# Reshaping a minibinder against a DUF2845 protein

We begin with a minibinder of 77 residues that, in modelling, finds no convincing way to sit on its target, a DUF2845 domain-containing protein from Pseudomonadaceae.

Here is the target: MMLFMSSLAIPALASMRCGTHLVDEGDSVEQVLERCGQPLSRIVNEPALRNNGVPKLNAARTEFWVYGPSGGVYRHLRFIDGKLVEIRLERK

And here is the starting design: QELSETERFEELLRRILENPEEYENRYYRDNGDGAKTLELTFQKKDGDERKRFTITFTFKNSDDFYYFLKQLERFKQ

Every structure and binding effect we discuss is computed, and none is measured. In each trial, a script makes one or more replacements in the best design so far, which we call the incumbent.

## Trial 1: T56I

Thr56 lies in the binder's third strand and, without a settled pose, has no partner we can name. Engagement of the target by the T56I variant is predicted to intensify, making it the incumbent.

Ile56 forms a backbone hydrogen bond with the target's Arg42 and rests against that residue. Isoleucine suits a strand, and its extra hydrocarbon probably covers the nonpolar stem of the arginine better than threonine can.

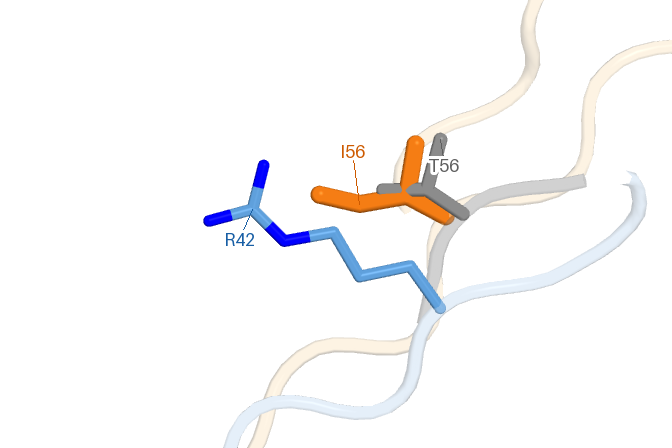
T56I beside the target's Arg42, with the old side chain in gray, the new one in orange and target residues in blue. Only one of the repeated predictions is pictured each time, with dashes for its possible hydrogen bonds; the text goes by what most predictions agree on, which may be fewer bonds.

## Trial 2: R8K+R50K+I56T

Arg8, in the binder's first helix, forms a salt bridge with the target's Glu90. Arg50 and Ile56 pair through their backbones with the target's Leu49 and Arg42. Following R8K+R50K+I56T, the binder is predicted to bind more weakly, so the incumbent stays.

The pose becomes uncertain again. Undoing T56I is the natural suspect, although the lysines may contribute.

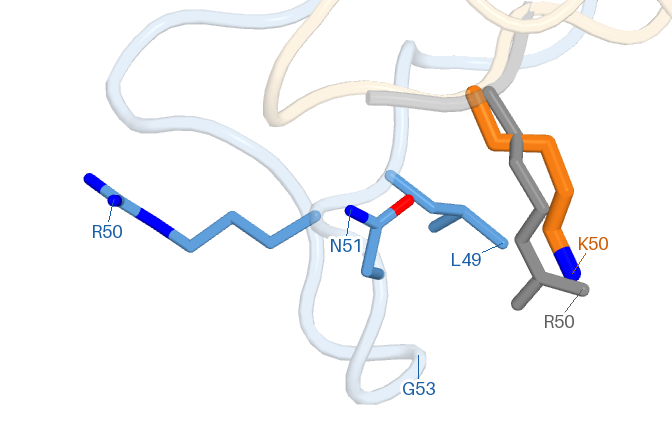
R50K with the target's Leu49, Arg50, Asn51 and Gly53.

## Trial 3: R8H

Now binder Arg8, the partner of the target's Glu90, changes alone. Looking at R8H, the predicted binding verdict is favorable, and we carry it forward.

His8 nestles against the target's Leu40, Val66 and Tyr74, and the neighboring binder residue Phe9 also reaches Leu40. A compact ring appears to fit this largely hydrophobic patch well enough to outweigh the lost salt bridge.

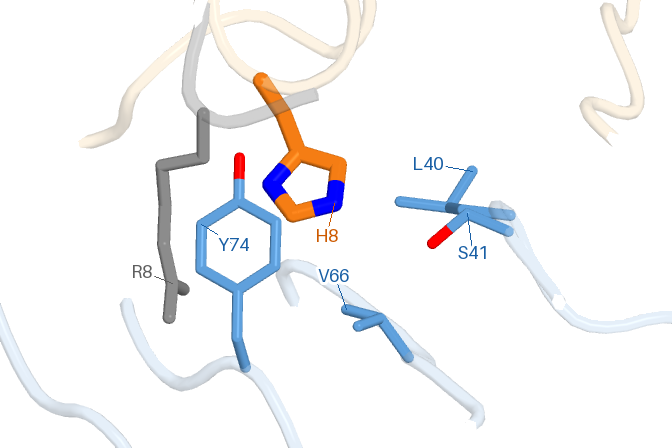
R8H with the target's Leu40, Ser41, Val66 and Tyr74, the old binder laid onto the new pose.

## Trial 4: F9L+D48N+F53Y

Binder Phe9 touches the target's Leu40, loop residue Asp48 pairs with the backbone of its Asn51, and Phe53 lies against its Asn45. Predicted engagement wanes with F9L+D48N+F53Y, and we keep the incumbent.

All these contacts survive, so they do not explain the decline. Removing a negative charge near the target's Arg50 is one possibility.

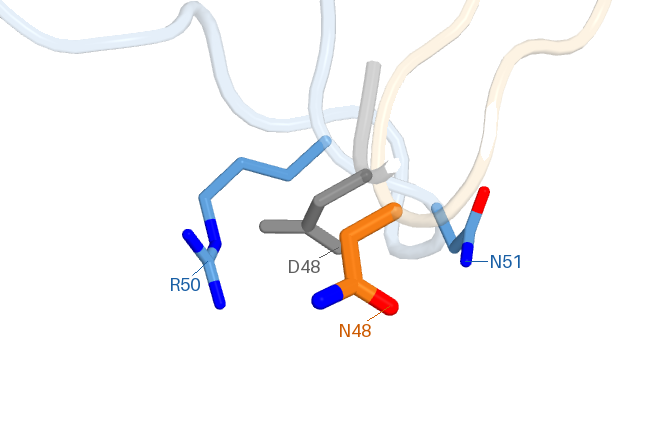
D48N with the target's Arg50 and Asn51.

## Trial 5: E5D+F9E+I56S

Binder Glu5 and Phe9 both lean on the target's Leu40, while Ile56 covers its Arg42. Following E5D+F9E+I56S, the modelled binding is weaker, and the variant is dropped.

The pose shifts. Asp5 meets the target's Phe64, Glu9 hydrogen-bonds to its Ser41, and binder His8 leaves Val66. Ser56 retains only the backbone bond. Trading large nonpolar side chains for polar ones probably costs more than the new hydrogen bond repays.

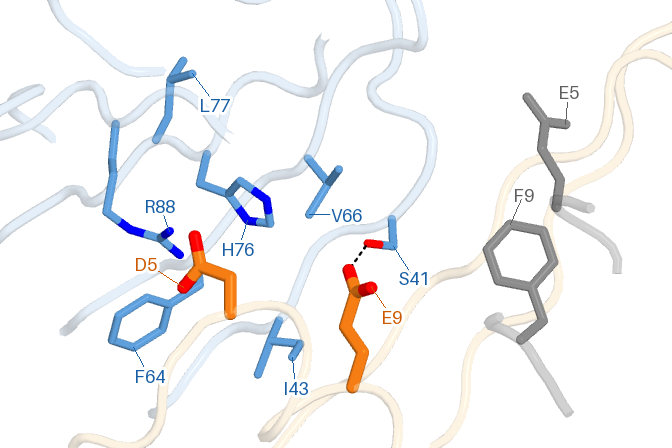
E5D and F9E with target residues including Ser41, Phe64 and Val66, the old binder laid onto the new pose.

## Trial 6: L3T+I55K

Binder Leu3 touches the target's Tyr74 and Lys92, and Ile55 touches its Ile43. For L3T+I55K, the computed verdict is unfavorable, leaving the incumbent in place.

Lys55 still reaches Ile43, but Thr3 makes no lasting contact. The binder's His8 also loses Val66, and its Phe9 loses Leu40. The helix seems to loosen, though either replacement could be responsible.

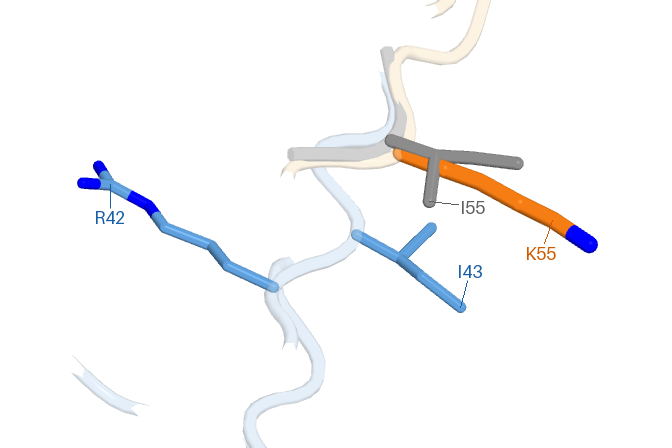
I55K with the target's Arg42 and Ile43.

## Trial 7: E49I+F53Q

Binder Glu49 lies along the target's Lys56 and forms a salt bridge with it, while Phe53 rests on the target's Asn45. Engagement by the E49I+F53Q variant is predicted to intensify, and it takes over as incumbent.

Ile49 keeps the contact with Lys56 without the charge. Gln53 touches the target's Ile43 and hydrogen-bonds to Asn45, which phenylalanine's ring cannot do. Binder Asp48 adds a hydrogen bond to the backbone of the target's Asn51. These polar gains may matter, but we cannot divide the credit between the replacements.

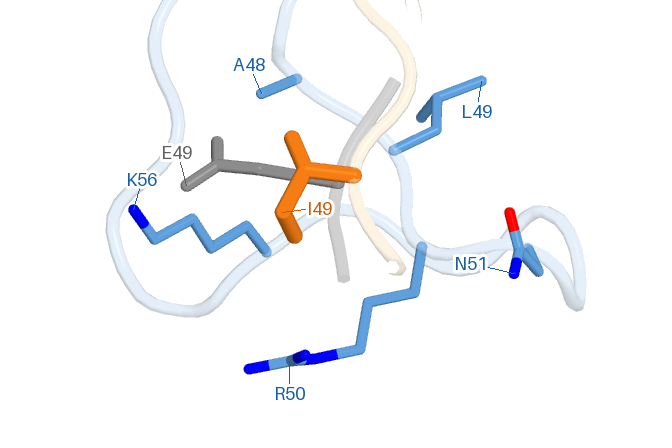
E49I with the target's Ala48, Leu49, Arg50, Asn51 and Lys56.

## Trial 8: S4V+H8N+K51L

Binder Ser4 hydrogen-bonds to the target's Tyr74 through both backbone and side chain. In this incumbent, His8 only grazes the target's Leu40 and Ser41, and Lys51 brushes its Ala48. Following S4V+H8N+K51L, we expect weaker binding and retain the incumbent.

Leu51 settles onto Ala48, but the pose moves, and neither Val4 nor Asn8 keeps a steady partner. Losing the helix's hold near Tyr74 plausibly outweighs the gain along the strand.

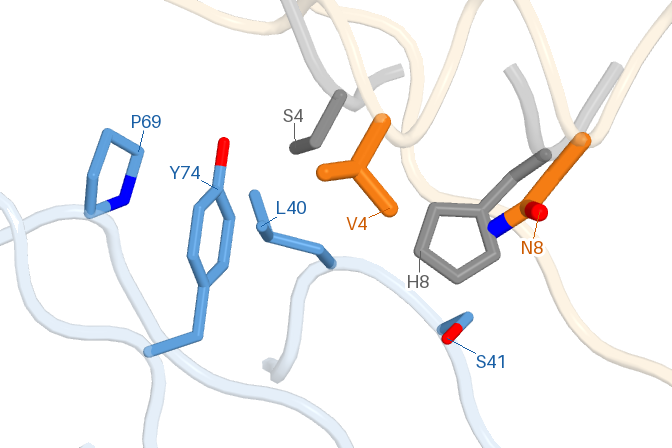
S4V and H8N with the target's Leu40, Ser41, Pro69 and Tyr74.

## Trial 9: R52E+I55D

Binder Arg52 lies against the target's Glu46 and pairs with its backbone, while Ile55 contacts the target's Ile43. Looking at R52E+I55D, the predicted verdict is strongly unfavorable, and the incumbent stands.

No reliable pose remains. Glu52 would face a like charge, and Asp55 would put a charged, poor strand former against a hydrophobic residue. Either could disrupt the pairing.

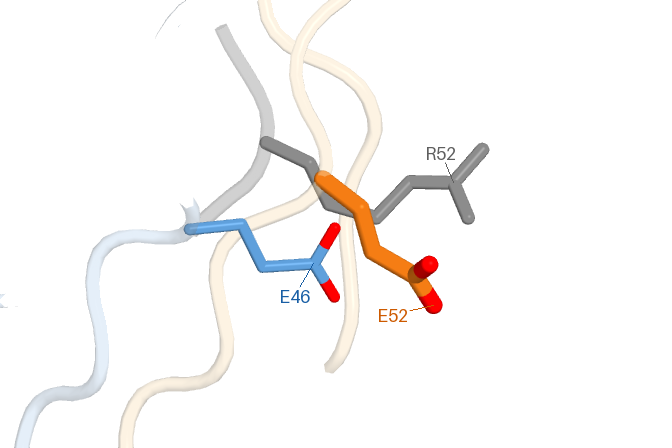
R52E with the target's Glu46, the variant laid onto the earlier design's pose.

## Trial 10: R52K+I56V

Here we have conservative replacements at binder Arg52 and Ile56, which lie against the target's Glu46 and Arg42. Modelled engagement wanes for R52K+I56V, so neither is kept.

Lys52 preserves arginine's contacts, and binder Glu5 gains the target's Pro69. Val56 holds the backbone bond but no longer covers Arg42. That points toward isoleucine's extra carbon, without clearing the lysine.

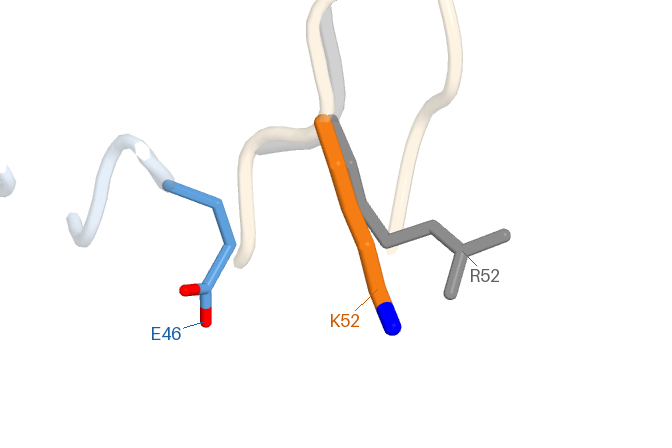
R52K with the target's Glu46.

## Trial 11: S4E+I16E+K51F

Binder Ser4 hydrogen-bonds to the target's Tyr74, Ile16 has no regular partner, and Lys51 just skims the target's Ala48. Following S4E+I16E+K51F, the binder is predicted to bind more strongly, giving us a new incumbent.

Glu4 keeps the backbone bond to Tyr74 and touches the target's Pro69, as does binder Glu5. Glu16 and binder Leu12 both reach the target's Ile43, while Phe51 spreads across its Asn45 and Ala48. Broader contact along both helix and strand is the likely benefit.

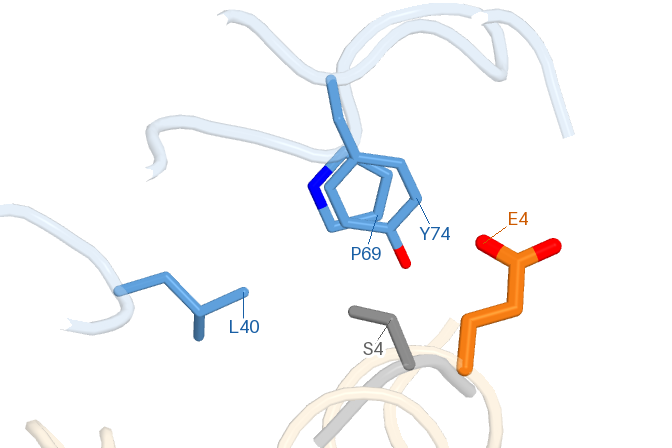
S4E with the target's Leu40, Pro69 and Tyr74.

## Trial 12: E5R+F57L

Binder Glu5 touches the target's Leu40 and Pro69, and Phe57 makes only glancing contact with Leu40. The computed verdict on E5R+F57L is favorable, and both replacements go forward.

Arg5 stays on Leu40 without touching Pro69, Leu57 meets the target's Ser41, and binder Ile55 slips off the target's Ile43. Leucine may fit better here, but the contacts offer no clear explanation.

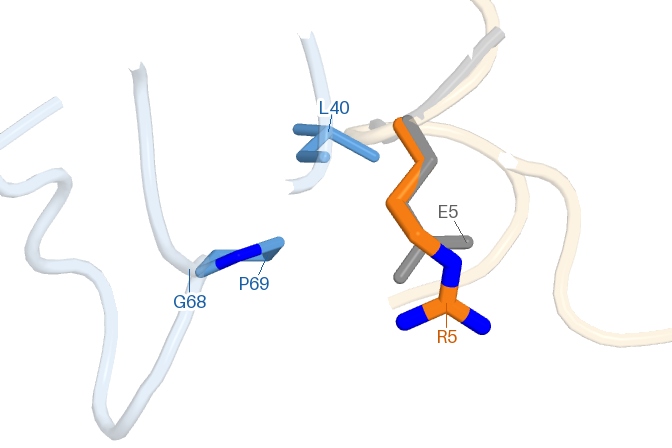
E5R with the target's Leu40, Gly68 and Pro69.

## Trial 13: Y28K+R50L

Tyr28, in the binder's first strand, makes no sustained target contact, while binder Arg50 pairs with the backbone of the target's Leu49. Engagement by Y28K+R50L is predicted to wane, and the incumbent remains.

Lys28 also has no partner, and Leu50 keeps the backbone bond. Nearby, however, binder Asp48 loses hydrogen bonds to the target's Asn51, and Ile49 leaves the target's Lys56. Arginine at binder position 50 may help organize this end of the strand.

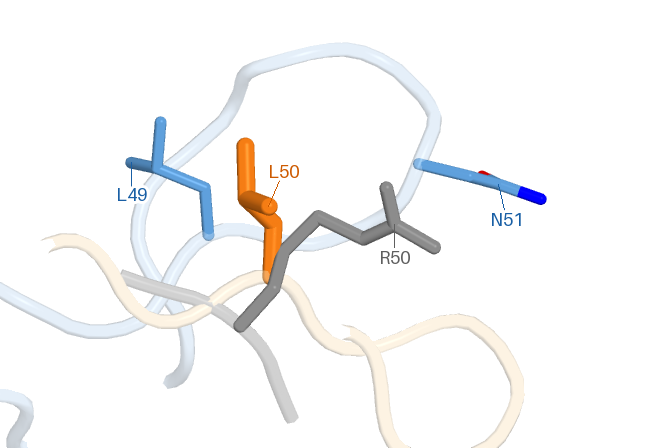
R50L with the target's Leu49 and Asn51.

## Trial 14: E4D+T6R+K76I

Binder Glu4 touches the target's Pro69 and bonds through its backbone to Tyr74. Neither Thr6 nor Lys76, in the binder's second helix, steadily contacts the target. Following E4D+T6R+K76I, predicted binding is stronger, and the variant becomes the incumbent.

Asp4 keeps the Tyr74 bond but gives up Pro69, and binder Ile55 regains the target's Ile43. Arg6 and Ile76 find no partners. The benefit could be indirect, since aspartate often stabilizes the start of a helix.

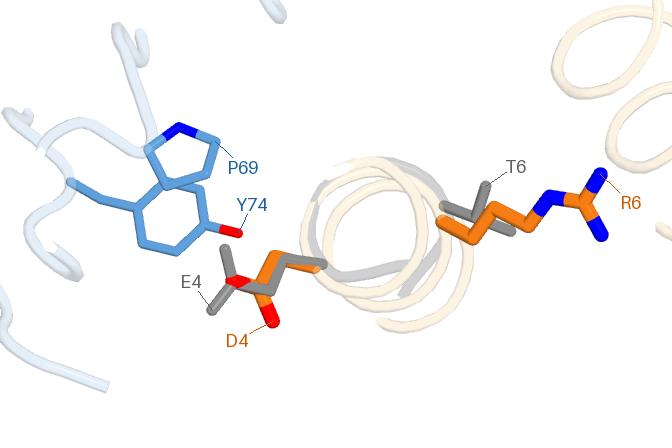
E4D and T6R with the target's Pro69 and Tyr74.

## Trial 15: I49F+R50E

Binder Ile49 rests on the target's Lys56, and Arg50 pairs with the backbone of its Leu49. Looking at I49F+R50E, the modelled verdict is heavily unfavorable, so we discard it.

Phe49 touches more of the target, spanning Leu49, Arg50 and Lys56, and Glu50 keeps the backbone bond. Yet binder Asp48 loses a hydrogen bond to the backbone of the target's Asn51. The bulky ring or the reversed charge may disturb how the loops meet.

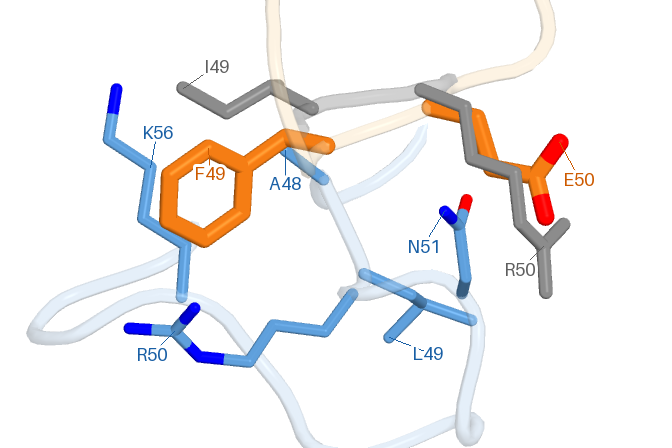
I49F and R50E with the target's Ala48, Leu49, Arg50, Asn51 and Lys56.

## Trial 16: R5D+R52N+L57D

Binder Arg5, Arg52 and Leu57 contact the target's Leu40, Glu46 and Ser41, respectively. Predicted engagement falls sharply with R5D+R52N+L57D, and the incumbent is unchanged.

The model can no longer place the binder with confidence. Asparagine and aspartate are short and poorly suited to strands, so the pairing may suffer, while Asp5 offers Leu40 little hydrocarbon.

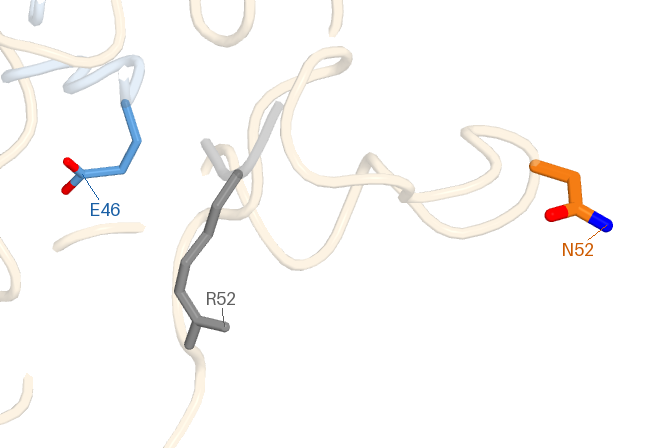
R52N with the target's Glu46, the variant laid onto the earlier design's pose.

## Trial 17: H8I+I49Q

Binder His8 now sits against the target's Leu40 and Val66 and hydrogen-bonds to its Ser41. Ile49 touches the target's Lys56. Following H8I+I49Q, the binder is expected to bind far more weakly, and we stay with the incumbent.

Gln49 touches the target's Ala48 and Lys56, hydrogen-bonding to the latter, but Ile8 moves to the target's Ile43. The binder's Asp4 loses Tyr74, and its Arg5 and Phe9 lose Leu40. Binder Glu2 ends up against the target's Phe64 and His76, near the like-charged Glu86. Hydrophobicity at position 8 seems insufficient to seat the helix.

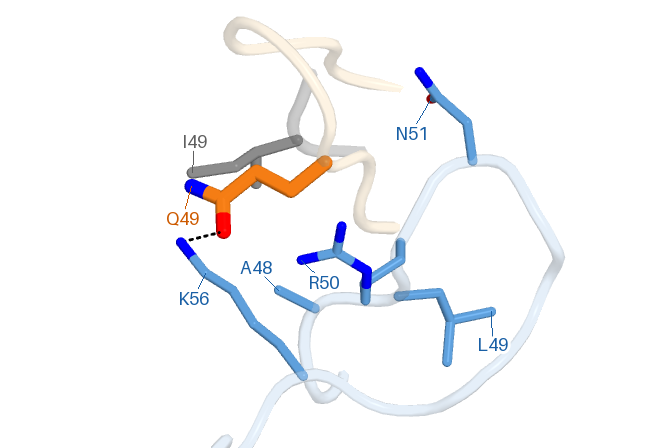
I49Q with the target's Ala48, Leu49, Arg50, Asn51 and Lys56.

## Trial 18: H8V+L12D+I49A

Binder His8 contacts the target's Leu40, Ser41 and Val66, Leu12 its Ile43, and Ile49 its Lys56. For H8V+L12D+I49A, the predicted verdict is strongly unfavorable, and the incumbent holds.

Ala49 still touches Lys56, which gains a salt bridge to binder Asp46, and binder Phe9 meets Ser41. But Val8 merely brushes the target's Glu90, and Asp12 has no stable contact. Binder Asp4, Arg5 and Glu16 lose Tyr74, Leu40 and Ile43, respectively. Removing the histidine and putting a charge near Ile43 probably unseat the helix.

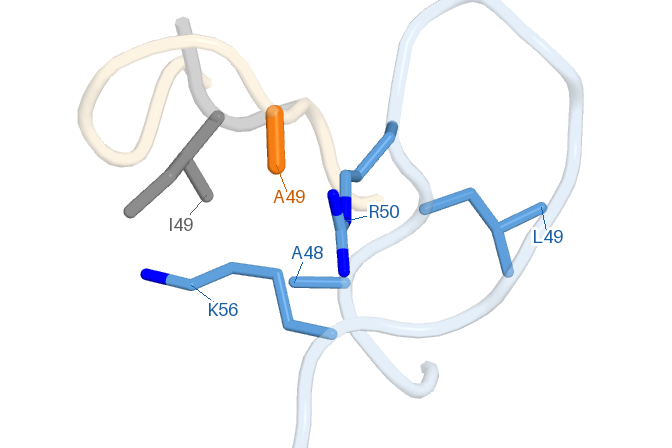
I49A with the target's Ala48, Leu49, Arg50 and Lys56.

## What this target wants from a binder

The best design overall comes from trial 14: QELDRREHFEELLRRELENPEEYENRYYRDNGDGAKTLELTFQKKDGDIRFRQTIILTFKNSDDFYYFLKQLERFIQ

It carries S4D+E5R+T6R+R8H+I16E+E49I+K51F+F53Q+T56I+F57L+K76I. Its modelled interface is confident, and its predicted binding is far better than that of the start.

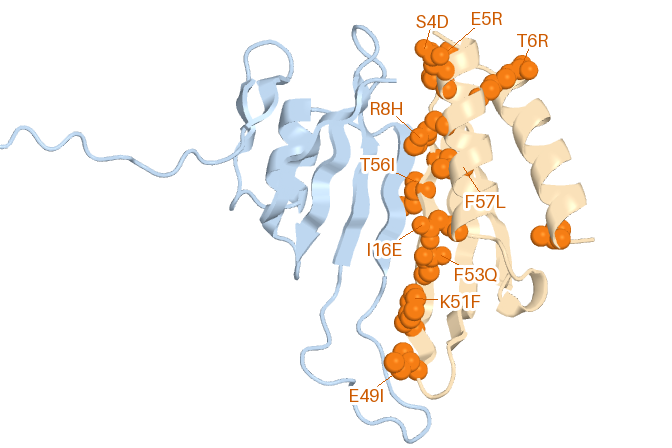
The final complex, with the target in pale blue, the binder in pale orange and side chains that differ from the start as orange spheres.

The predictions favor a binder strand that pairs with the target's backbone. Binder residues 50, 52, 54, 56 and 58 bond to the target's Leu49, Glu46, Val44, Arg42 and Leu40. The preferred side chains include isoleucine at 56 over Arg42, arginine at 52 beside Glu46, and glutamine at 53 to hydrogen-bond with Asn45. Nonpolar residues at 49, 51, 55 and 57 cover Lys56, Ala48, Ile43 and Ser41. At the strand's beginning, binder Asp48 holds the target's Arg50 and Asn51, perhaps helped by arginine at binder position 50.

They also favor a helix seated alongside, with histidine at binder position 8 against the target's Leu40, Ser41 and Val66. Binder Arg5 and Phe9 add cover for Leu40, and Leu12 and Glu16 for Ile43. The backbone of binder Asp4 bonds to the target's Tyr74, and binder Glu11 forms a salt bridge with its Lys92.

Only T56I and R8H are tested alone, so the other preferences are less certain. With that caution, the predictions argue against giving up the binder's His8, shrinking Ile56, placing acidic residues at 9, 12, 50, 52, 55 or 57, or accepting a new local contact at the cost of the helix's seat.